The target is the SKP1-like protein of Erythroxylum novogranatense.

Target sequence: MSSPGMIVLKSGDGTEHEVSRTVALKSVMIKYHMDVDPGVSSISIPNINSHILDKVIHYCTKHVEAALNPQNQSPDEVAEELRQWDANFLDVNDVTLFKLLVAASFLNIEDLLDLTCNAFLDMISAMIKAEGGEVINDNDA

Starting minibinder sequence: MDDIDDDEDEIDEEEEAYFEEAFRKFYEDFSYARKKGDKASIVEILYEFMSDDKIVEALERYEKKRKKKQ

Predicted complex (target, then binder):
């Protein structure tokens, strides 16, 4: 049984979030730090508050668990549960969504960044329609 | 024909035009950067957009109106 490999992430309010190495590796930024300094045990993230960082960690934990599939569910069951979980995760207000997107970008968590980008664009599109405007499609054909 | 332009600040109309133009520009620029996979531009465009307090307030107002209709 190897060392479990835990890393502490410090949010902007000083709260410490201990996460497994596997969860932390969802972040390409953290992976880079671990590759450059294998002894790193703590990373400060002062631009992300504890509330947002907790949501990010929860997302990463859920997605790592889905990929590991410890219950040996069928791939379709895992995918369906994860889609429903992501939809509920995104049920947040605009400021929280913006902060999640910024956090995903800073930590370089690609699937979370794509998810939050799509959600943000959907929100803006809905606002344009509510104002009586037209949704402007990017028509680079 | 009485063409009186009220001298009052018509904040709602000017504000709506400002927001519509800003949302449209953001949507175009952000979507284009996303399609090209240009992460640096995605983040830069988002930061510029959300740094405008009027934009943030407009988004929050829309969210509250949307919840009322539910």
């Amino acid at each position: 049984m190897s060392s479990p490999g835990m890393i502490v992430l410090k949010s902007g309010d000083g709260t410490e979030h201990e996460v497994s190495r596997t969860v932390a590796l969802k972040s390409v930024m953290i992976k880079y730090h671990m590759d450059v300094d294998p002894g790193v045990s703590s990373i400060s993230i002062p631009n992300i508050n504890s509330h947002i960082l907790d949501k990010v960690i929860h997302y990463c934990t859920k997605h790592v668990e889905a990929a590991l599939n410890p219950q040996n569910q069928s791939p379709d069951e895992v995918a369906e549960e994860l889609r429903q979980w992501d939809a509920n995760f995104l049920d947040v207000n605009d400021v929280t969504l913006f902060k999640l997107l910024v956090a995903a970008s800073f930590l370089n968590i690609e699937d979370l960044l794509d998810l939050t980008c799509n959600a943000f664009l959907d929100m803006i599109s809905a606002m344009i329609k509510a104002e009586g405007g037209e949704v402007i499609n990017d028509n680079d054909a | 024909m009485d063409d009186i332009d009220d001298d009052e600040d018509e904040i709602d109309e000017e504000e709506e035009a400002y927001f519509e133009e800003a949302f449209r520009k953001f949507y175009e620029d952000f979507s284009y950067a996303r399609k090209k996979g240009d992460k640096a531009s995605i983040v830069e465009i988002l930061y510029e957009f959300m740094s405008d307090d009027k934009i943030v307030e407009a988004l929050e107002r829309y969210e509250k109106k949307r919840k009322k209709k539910q």

Every structure here is computed, and every statement about binding rests on a prediction, not a measurement.

The Arg34Lys/Tyr62Phe variant shows essentially unchanged predicted binding. In the binder's first helix, Lys34 keeps arginine's contact with target Cys117 and its hydrogen bond to Asn118, and adds a salt bridge to Asp114. In the third helix, Phe62 still lies against target Ala126 and Met127 and also reaches Met123. The added contacts bring no clear benefit, and the starting design remains the parent sequence.

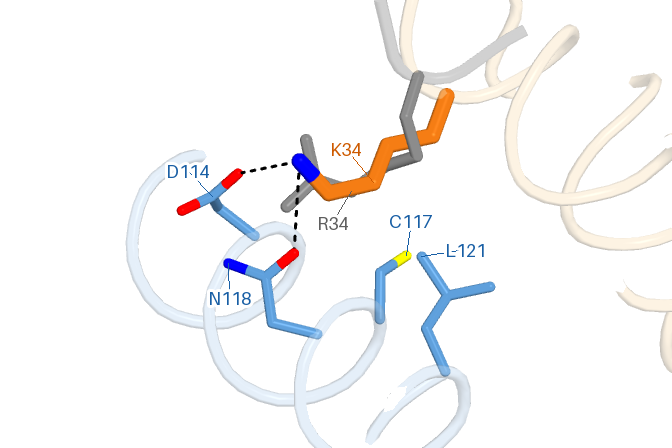
Arg34Lys near target Asp114, Cys117 and Asn118, with the old side chain in gray, the new one in orange and target residues in blue. Dashes in these pictures mark polar contacts in a single prediction; some don't hold up in repeat predictions, and the text doesn't count them.

Note on Glu16Lys/Glu20Gln/Tyr32Lys: predicted binding stays put. These first-helix positions are peripheral. Residue 16 only grazes target Glu131 with either charge, Gln20 settles against target Gly133, and residue 32 has no lasting contact before or after. The replacements are dropped.

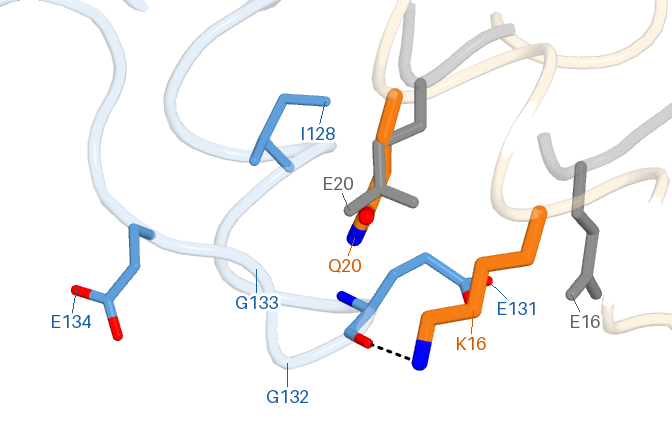
Glu20Gln and Glu16Lys beside target Ile128, Glu131 and Gly133.

Our model estimates that Asp12Thr/Phe26Ile/Arg34Lys boosts binding. Lys34 again pairs with target Asp114, while loop residue 12 stays off the interface. The smaller Ile26 keeps target Phe120 but gives up Ile124, and the binder's Phe30 and Ile42 gain contacts with target Phe120 and Cys117, respectively. Since Arg34Lys was part of a neutral variant earlier, repacking around Ile26 may contribute, though nothing isolates it. All three replacements enter the parent sequence.

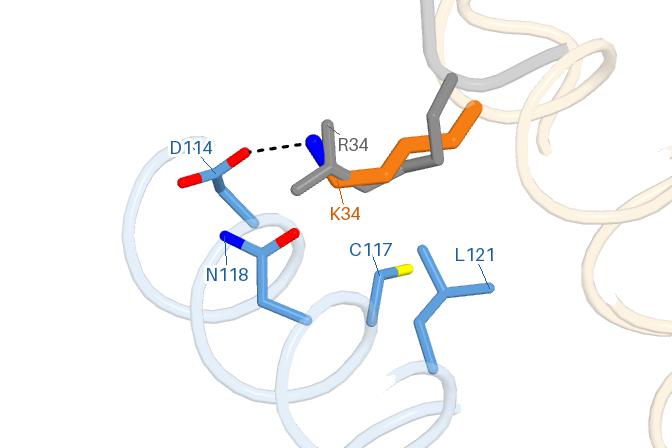
Arg34Lys with target Asp114, Cys117, Asn118 and Leu121.

The predicted effect of Tyr47Trp/Met50Phe/Ala58Val on binding is strongly negative. In the parent's second helix, Tyr47 rests on target Val102 and Met50 on Phe98, while Ala58 in the third helix skims Met127 and Glu131. The variant yields no reliable bound structure. All three side chains grow, so crowding is a plausible cause, and none is kept.

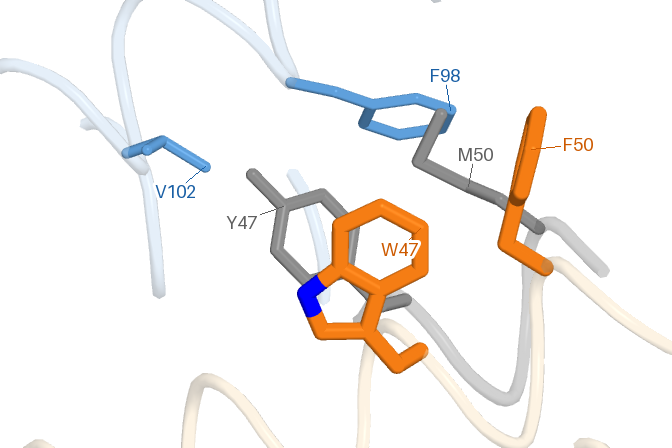
Met50Phe and Tyr47Trp laid onto the parent's pose, near target Phe98 and Val102.

Variant Ile11Tyr/Glu16Val/Phe30Leu, modelled against the target: no real change in affinity. Leu30, in the first helix, touches the same target residues as phenylalanine (Cys117, Phe120 and Leu121), although the binder shifts position. Tyr11 loses a faint contact with target Glu131, and Val16 only brushes that residue. The parent sequence stands.

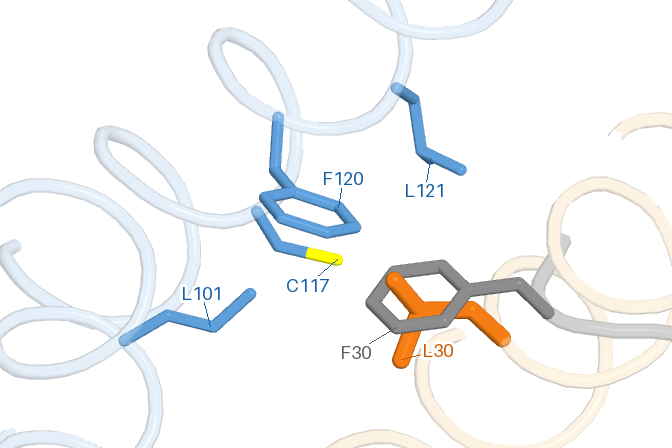
Phe30Leu among target Leu101, Cys117, Phe120 and Leu121.

Taken as a set, Lys39Leu/Leu59Val/Tyr62Phe appears binding-neutral in the prediction. Leu39, in the second helix, keeps target Asn108 but loses Ser105 and Leu113. Val59, in the third, keeps Met127 but loses Phe98 and Met123. Phe62 adds target Ala130, and binder Phe30 picks up Leu101, which may offset those losses. Nothing is carried forward.

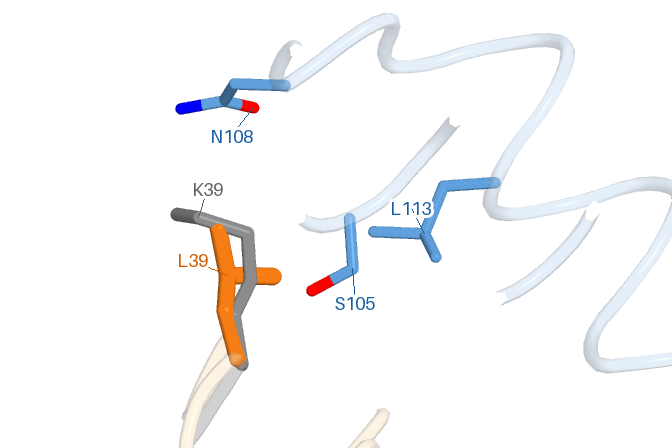
Lys39Leu beside target Ser105, Asn108 and Leu113.

The Phe23Gln/Lys39Arg/Leu59Val variant shows far poorer predicted binding. In the first helix, Phe23 covers target Met127, Ile128 and Glu131, whereas Gln23 reaches only Ile128. Arg39 preserves lysine's contacts and adds hydrogen bonding to target Ser105. Leu59Val was tolerated in the previous variant, so suspicion falls on placing a polar amide against a largely hydrophobic patch at position 23. The parent is retained.

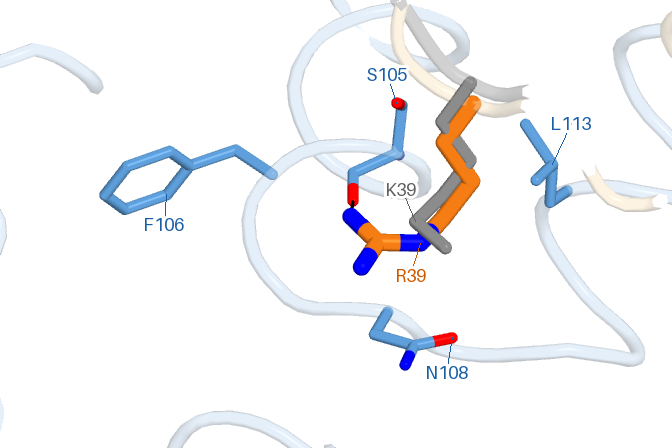
Lys39Arg with target Ser105, Phe106, Asn108 and Leu113.

Note on Glu20Pro/Phe30Leu/Met50Lys: predicted binding goes down. Lys50 loses methionine's contact with target Phe98, an unfavorable neighbor for a charge. Leu30 lets go of target Cys117, and the binder shifts. Pro20 gives up only light contacts, but proline may disturb the first helix. Any of these could contribute, and all are discarded.

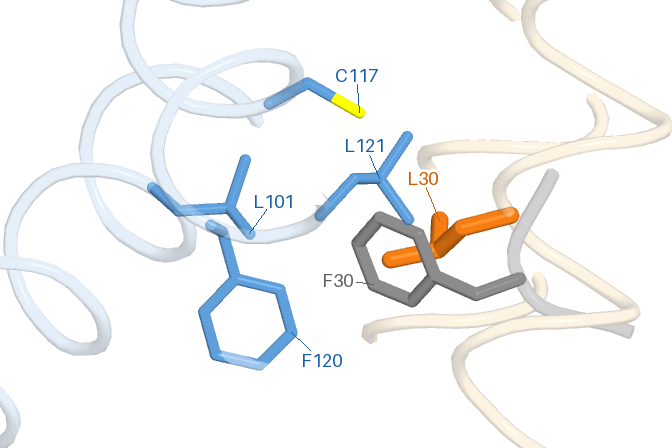
Phe30Leu near target Leu101, Cys117, Phe120 and Leu121.

Our model estimates that Phe30Tyr/Leu59Met sharply diminishes binding. No dependable pose emerges, so only the parent's contacts offer clues. Phe30 sits among target Cys117, Phe120 and Leu121, where an added hydroxyl might lack room or a partner. Leu59 meets target Phe98, Met123 and Met127, and methionine may fit there differently. Neither replacement is kept.

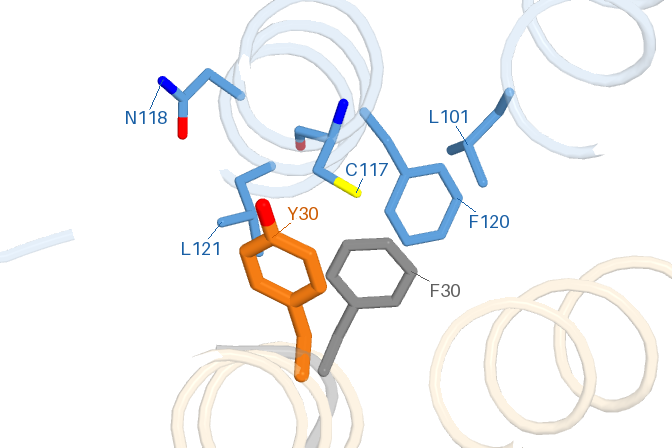
Phe30Tyr laid onto the parent's pose, amid target Leu101, Cys117, Phe120 and Leu121.

The computed effect of Tyr47Asn/Arg61Ser/Glu63Tyr on binding is negative. Asn47 loses target Val102 and only skims Phe98. In the third helix, Ser61 loses a marginal contact with target Glu131, while Tyr63 lies against Val92 and Asn93 and removes a negative charge near Asp94. The lost hydrophobic packing at position 47 may outweigh that relief. The parent is unchanged.

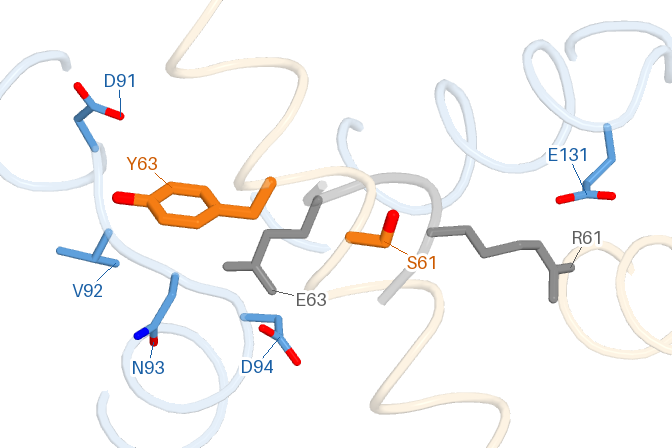
Glu63Tyr and Arg61Ser with target Val92, Asn93, Asp94 and Glu131.

Variant Ile55Leu/Glu63Gln, modelled against the target: a gain in affinity. Glu63 holds a negative charge close to target Asp94, and the similarly sized but neutral Gln63 forms a hydrogen bond to it instead. Leu55, also in the third helix, has no steady target contact, and binder Tyr62 gains target Ala130. Trading repulsion for a hydrogen bond is the likeliest explanation, though it is not tested alone. Both replacements join the parent sequence.

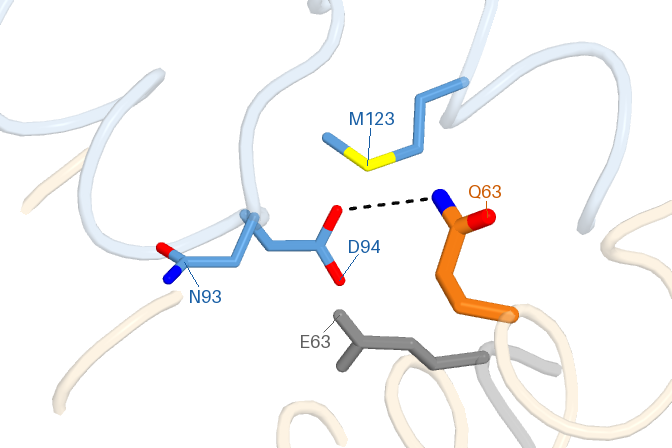
Glu63Gln beside target Asn93, Asp94 and Met123.

Taken together, Phe23Leu and Leu46Lys are predicted to disfavor binding severely. The complex can no longer be placed with confidence. In the parent's second helix, Leu46 nestles against target Phe98, Leu101 and Phe120, where burying a charge should be costly. Phe23Leu is chemically milder, though it shrinks a side chain spanning target Ile124 to Glu131. Both are dropped.

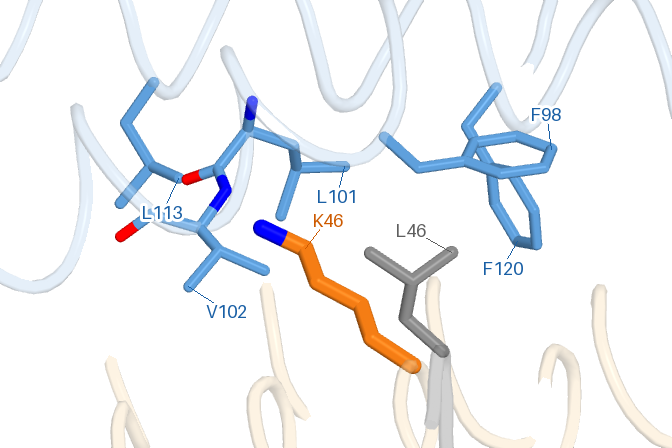
Leu46Lys laid onto the parent's pose, near target Phe98, Leu101 and Phe120.

The Phe23Ile/Arg24Asn/Phe30Leu variant shows poorer predicted binding. Ile23 keeps target Met127 and Ile128 but loses Ile124 and Glu131, while Asn24 touches Ile128 as arginine did. Leu30 loses target Leu101 and Phe120, and binder Ile26 also parts from Phe120. Packing thins at two places along the first helix, and this variant cannot say which matters more. The parent stands.

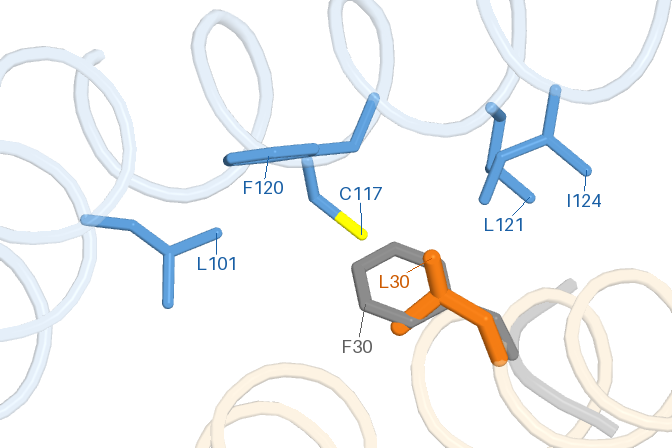
Phe30Leu with target Leu101, Cys117, Phe120, Leu121 and Ile124.

Note on Tyr27Leu/Phe30Tyr/Tyr62Asn: predicted binding goes down steeply. There is no trustworthy pose. The variant removes the ring of Tyr27 from target Leu121, Ile124, Ser125 and Ile128, and that of Tyr62 from Ala126, Met127 and Ala130. Both variants with Tyr30 have now lost their pose, which hints that the hydroxyl is unwelcome, although each carries other changes. None of the three is kept.

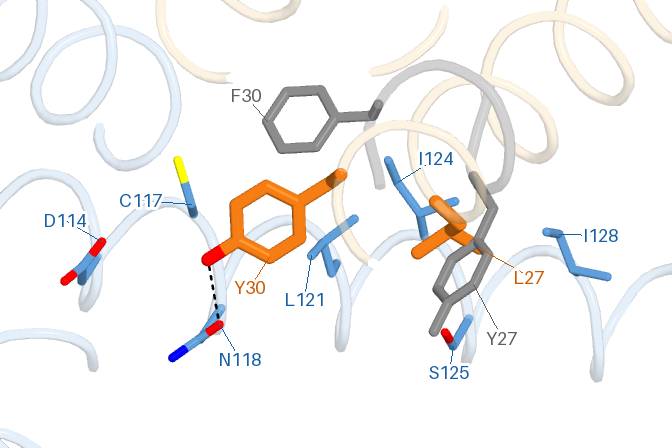
Tyr27Leu and Phe30Tyr near target Cys117, Leu121, Ile124, Ser125 and Ile128.

Our model estimates that Asp6Arg/Phe30Leu/Lys34Tyr greatly diminishes binding. Tyr34 hydrogen-bonds to target Asp114 but forfeits lysine's salt bridge and its bond to Asn118. Leu30 loses target Leu101, and loop residue 6 stays away from the target. The drop exceeds those of earlier Leu30 variants, suggesting that the positive charge at position 34 matters. The parent is retained.

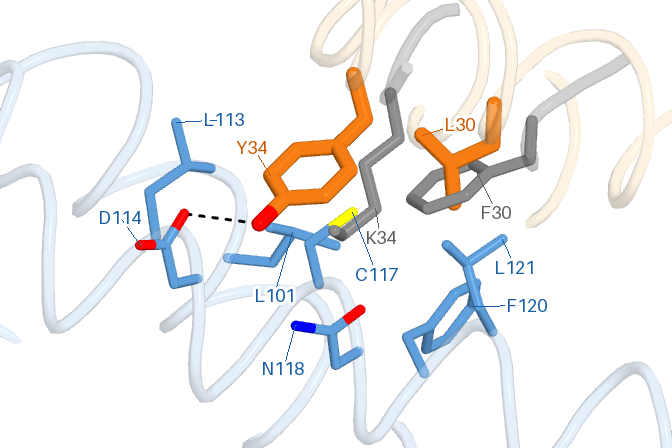
Lys34Tyr and Phe30Leu with target Leu101, Asp114, Cys117, Asn118 and Phe120.

The predicted effect of Phe19Tyr/Phe30Leu/Lys39Val on binding is about neutral. Tyr19, in the first helix, leaves target Glu131, while Val39 keeps Ser105 and Leu113. Leu30 again loses target Leu101 and Phe120, and binder Ile42 takes up Leu101. Similar repacking accompanied a decline with Phe23Ile/Arg24Asn/Phe30Leu, so the contacts do not explain the tolerance here. The replacements are not adopted.

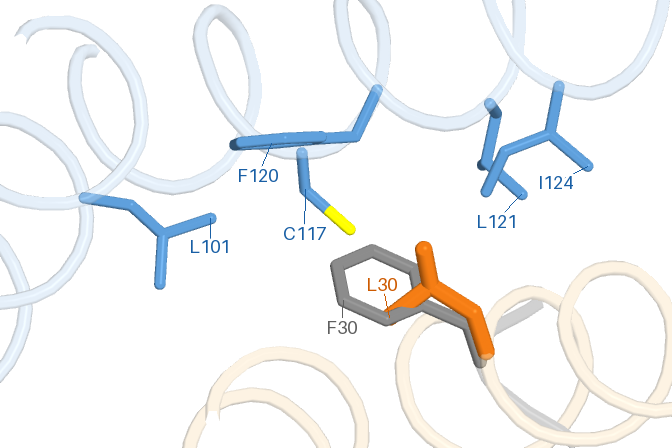
Phe30Leu beside target Leu101, Cys117, Phe120 and Leu121.

Variant Asp9Glu/Phe23Ile/Arg24Asn, modelled against the target: a gain in affinity. Ile23 rests on target Ile124 and Ile128, Asn24 just grazes Ile128, and binder Arg61 forms a salt bridge with target Glu131. Glu9 lies in a loop off the interface. The same replacements at 23 and 24 fared worse alongside Leu30, which points to Phe30Leu as the earlier liability, provided Asp9Glu matters little. All three enter the parent sequence.

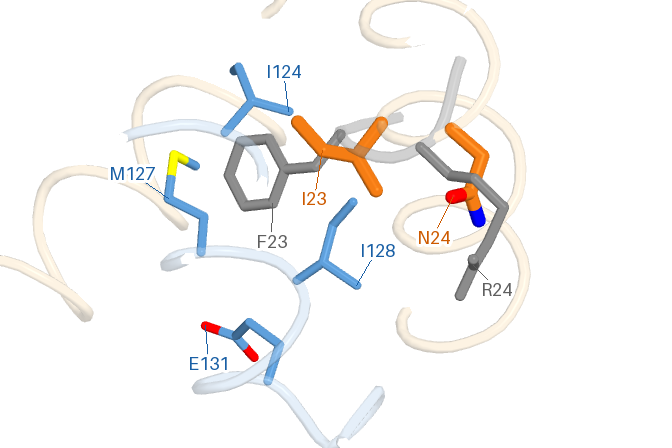
Phe23Ile and Arg24Asn with target Ile124, Met127, Ile128 and Glu131.

Taken as a pair, Phe30Leu and Tyr62Phe appear to disfavor binding in the model. Phe62 reproduces tyrosine's contacts, but Leu30 loses target Leu101 and Phe120. The binder shifts, and its Ile26 and Phe49 also come away from Phe120. Tyr62Phe appeared in two neutral variants, so the smaller side chain at position 30 is the likelier cause. Neither is kept.

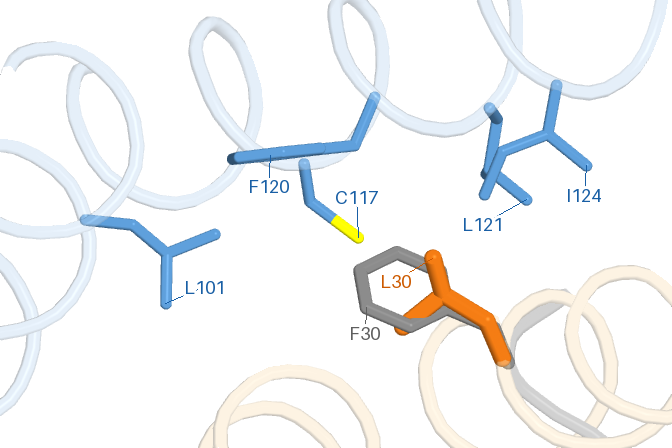
Phe30Leu among target Leu101, Cys117, Phe120, Leu121 and Ile124.

The best design overall carries Asp9Glu, Asp12Thr, Phe23Ile, Arg24Asn, Phe26Ile, Arg34Lys, Ile55Leu and Glu63Gln. It is predicted to bind far better than the starting design, with a confidently modelled interface.

Final sequence: MDDIDDDEEEITEEEEAYFEEAINKIYEDFSYAKKKGDKASIVEILYEFMSDDKLVEALERYQKKRKKKQ

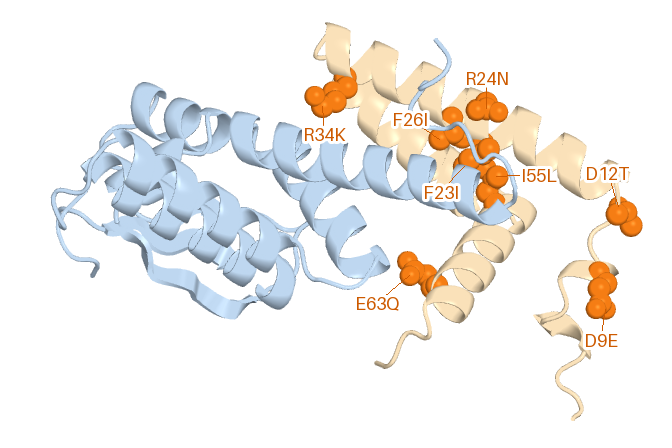
The final complex, with the target in pale blue, the binder in pale orange and side chains that differ from the start as orange spheres.

The predictions favor a binder that covers the target's hydrophobic helical surface, from Phe98 and Leu101 through Phe120 and Leu121 to Ile124, Met127 and Ile128. Phenylalanine is preferred at binder position 30: variants with leucine are at best neutral, and both with tyrosine lose their pose. Leu46 and Phe49 supply further nonpolar packing around target Phe120, with Tyr47 on Val102 and Met50 on Phe98. Positions 23 and 26 accept isoleucine. Tyr27, Leu59 and an aromatic residue at 62 complete the cover, while position 39 tolerates leucine or valine in place of lysine.

Around this core, the predictions favor partners for the target's acidic residues: Lys34 for Asp114, Arg61 for Glu131, and neutral Gln63 in place of a glutamate beside Asp94. They argue against lysine at 46 or 50, glutamine at 23, asparagine at 47, tyrosine at 34, and enlarging 47, 50 and 58 together. Each of these preferences is inferred from variants with several replacements, so the overall pattern is firmer than the verdict on any one residue.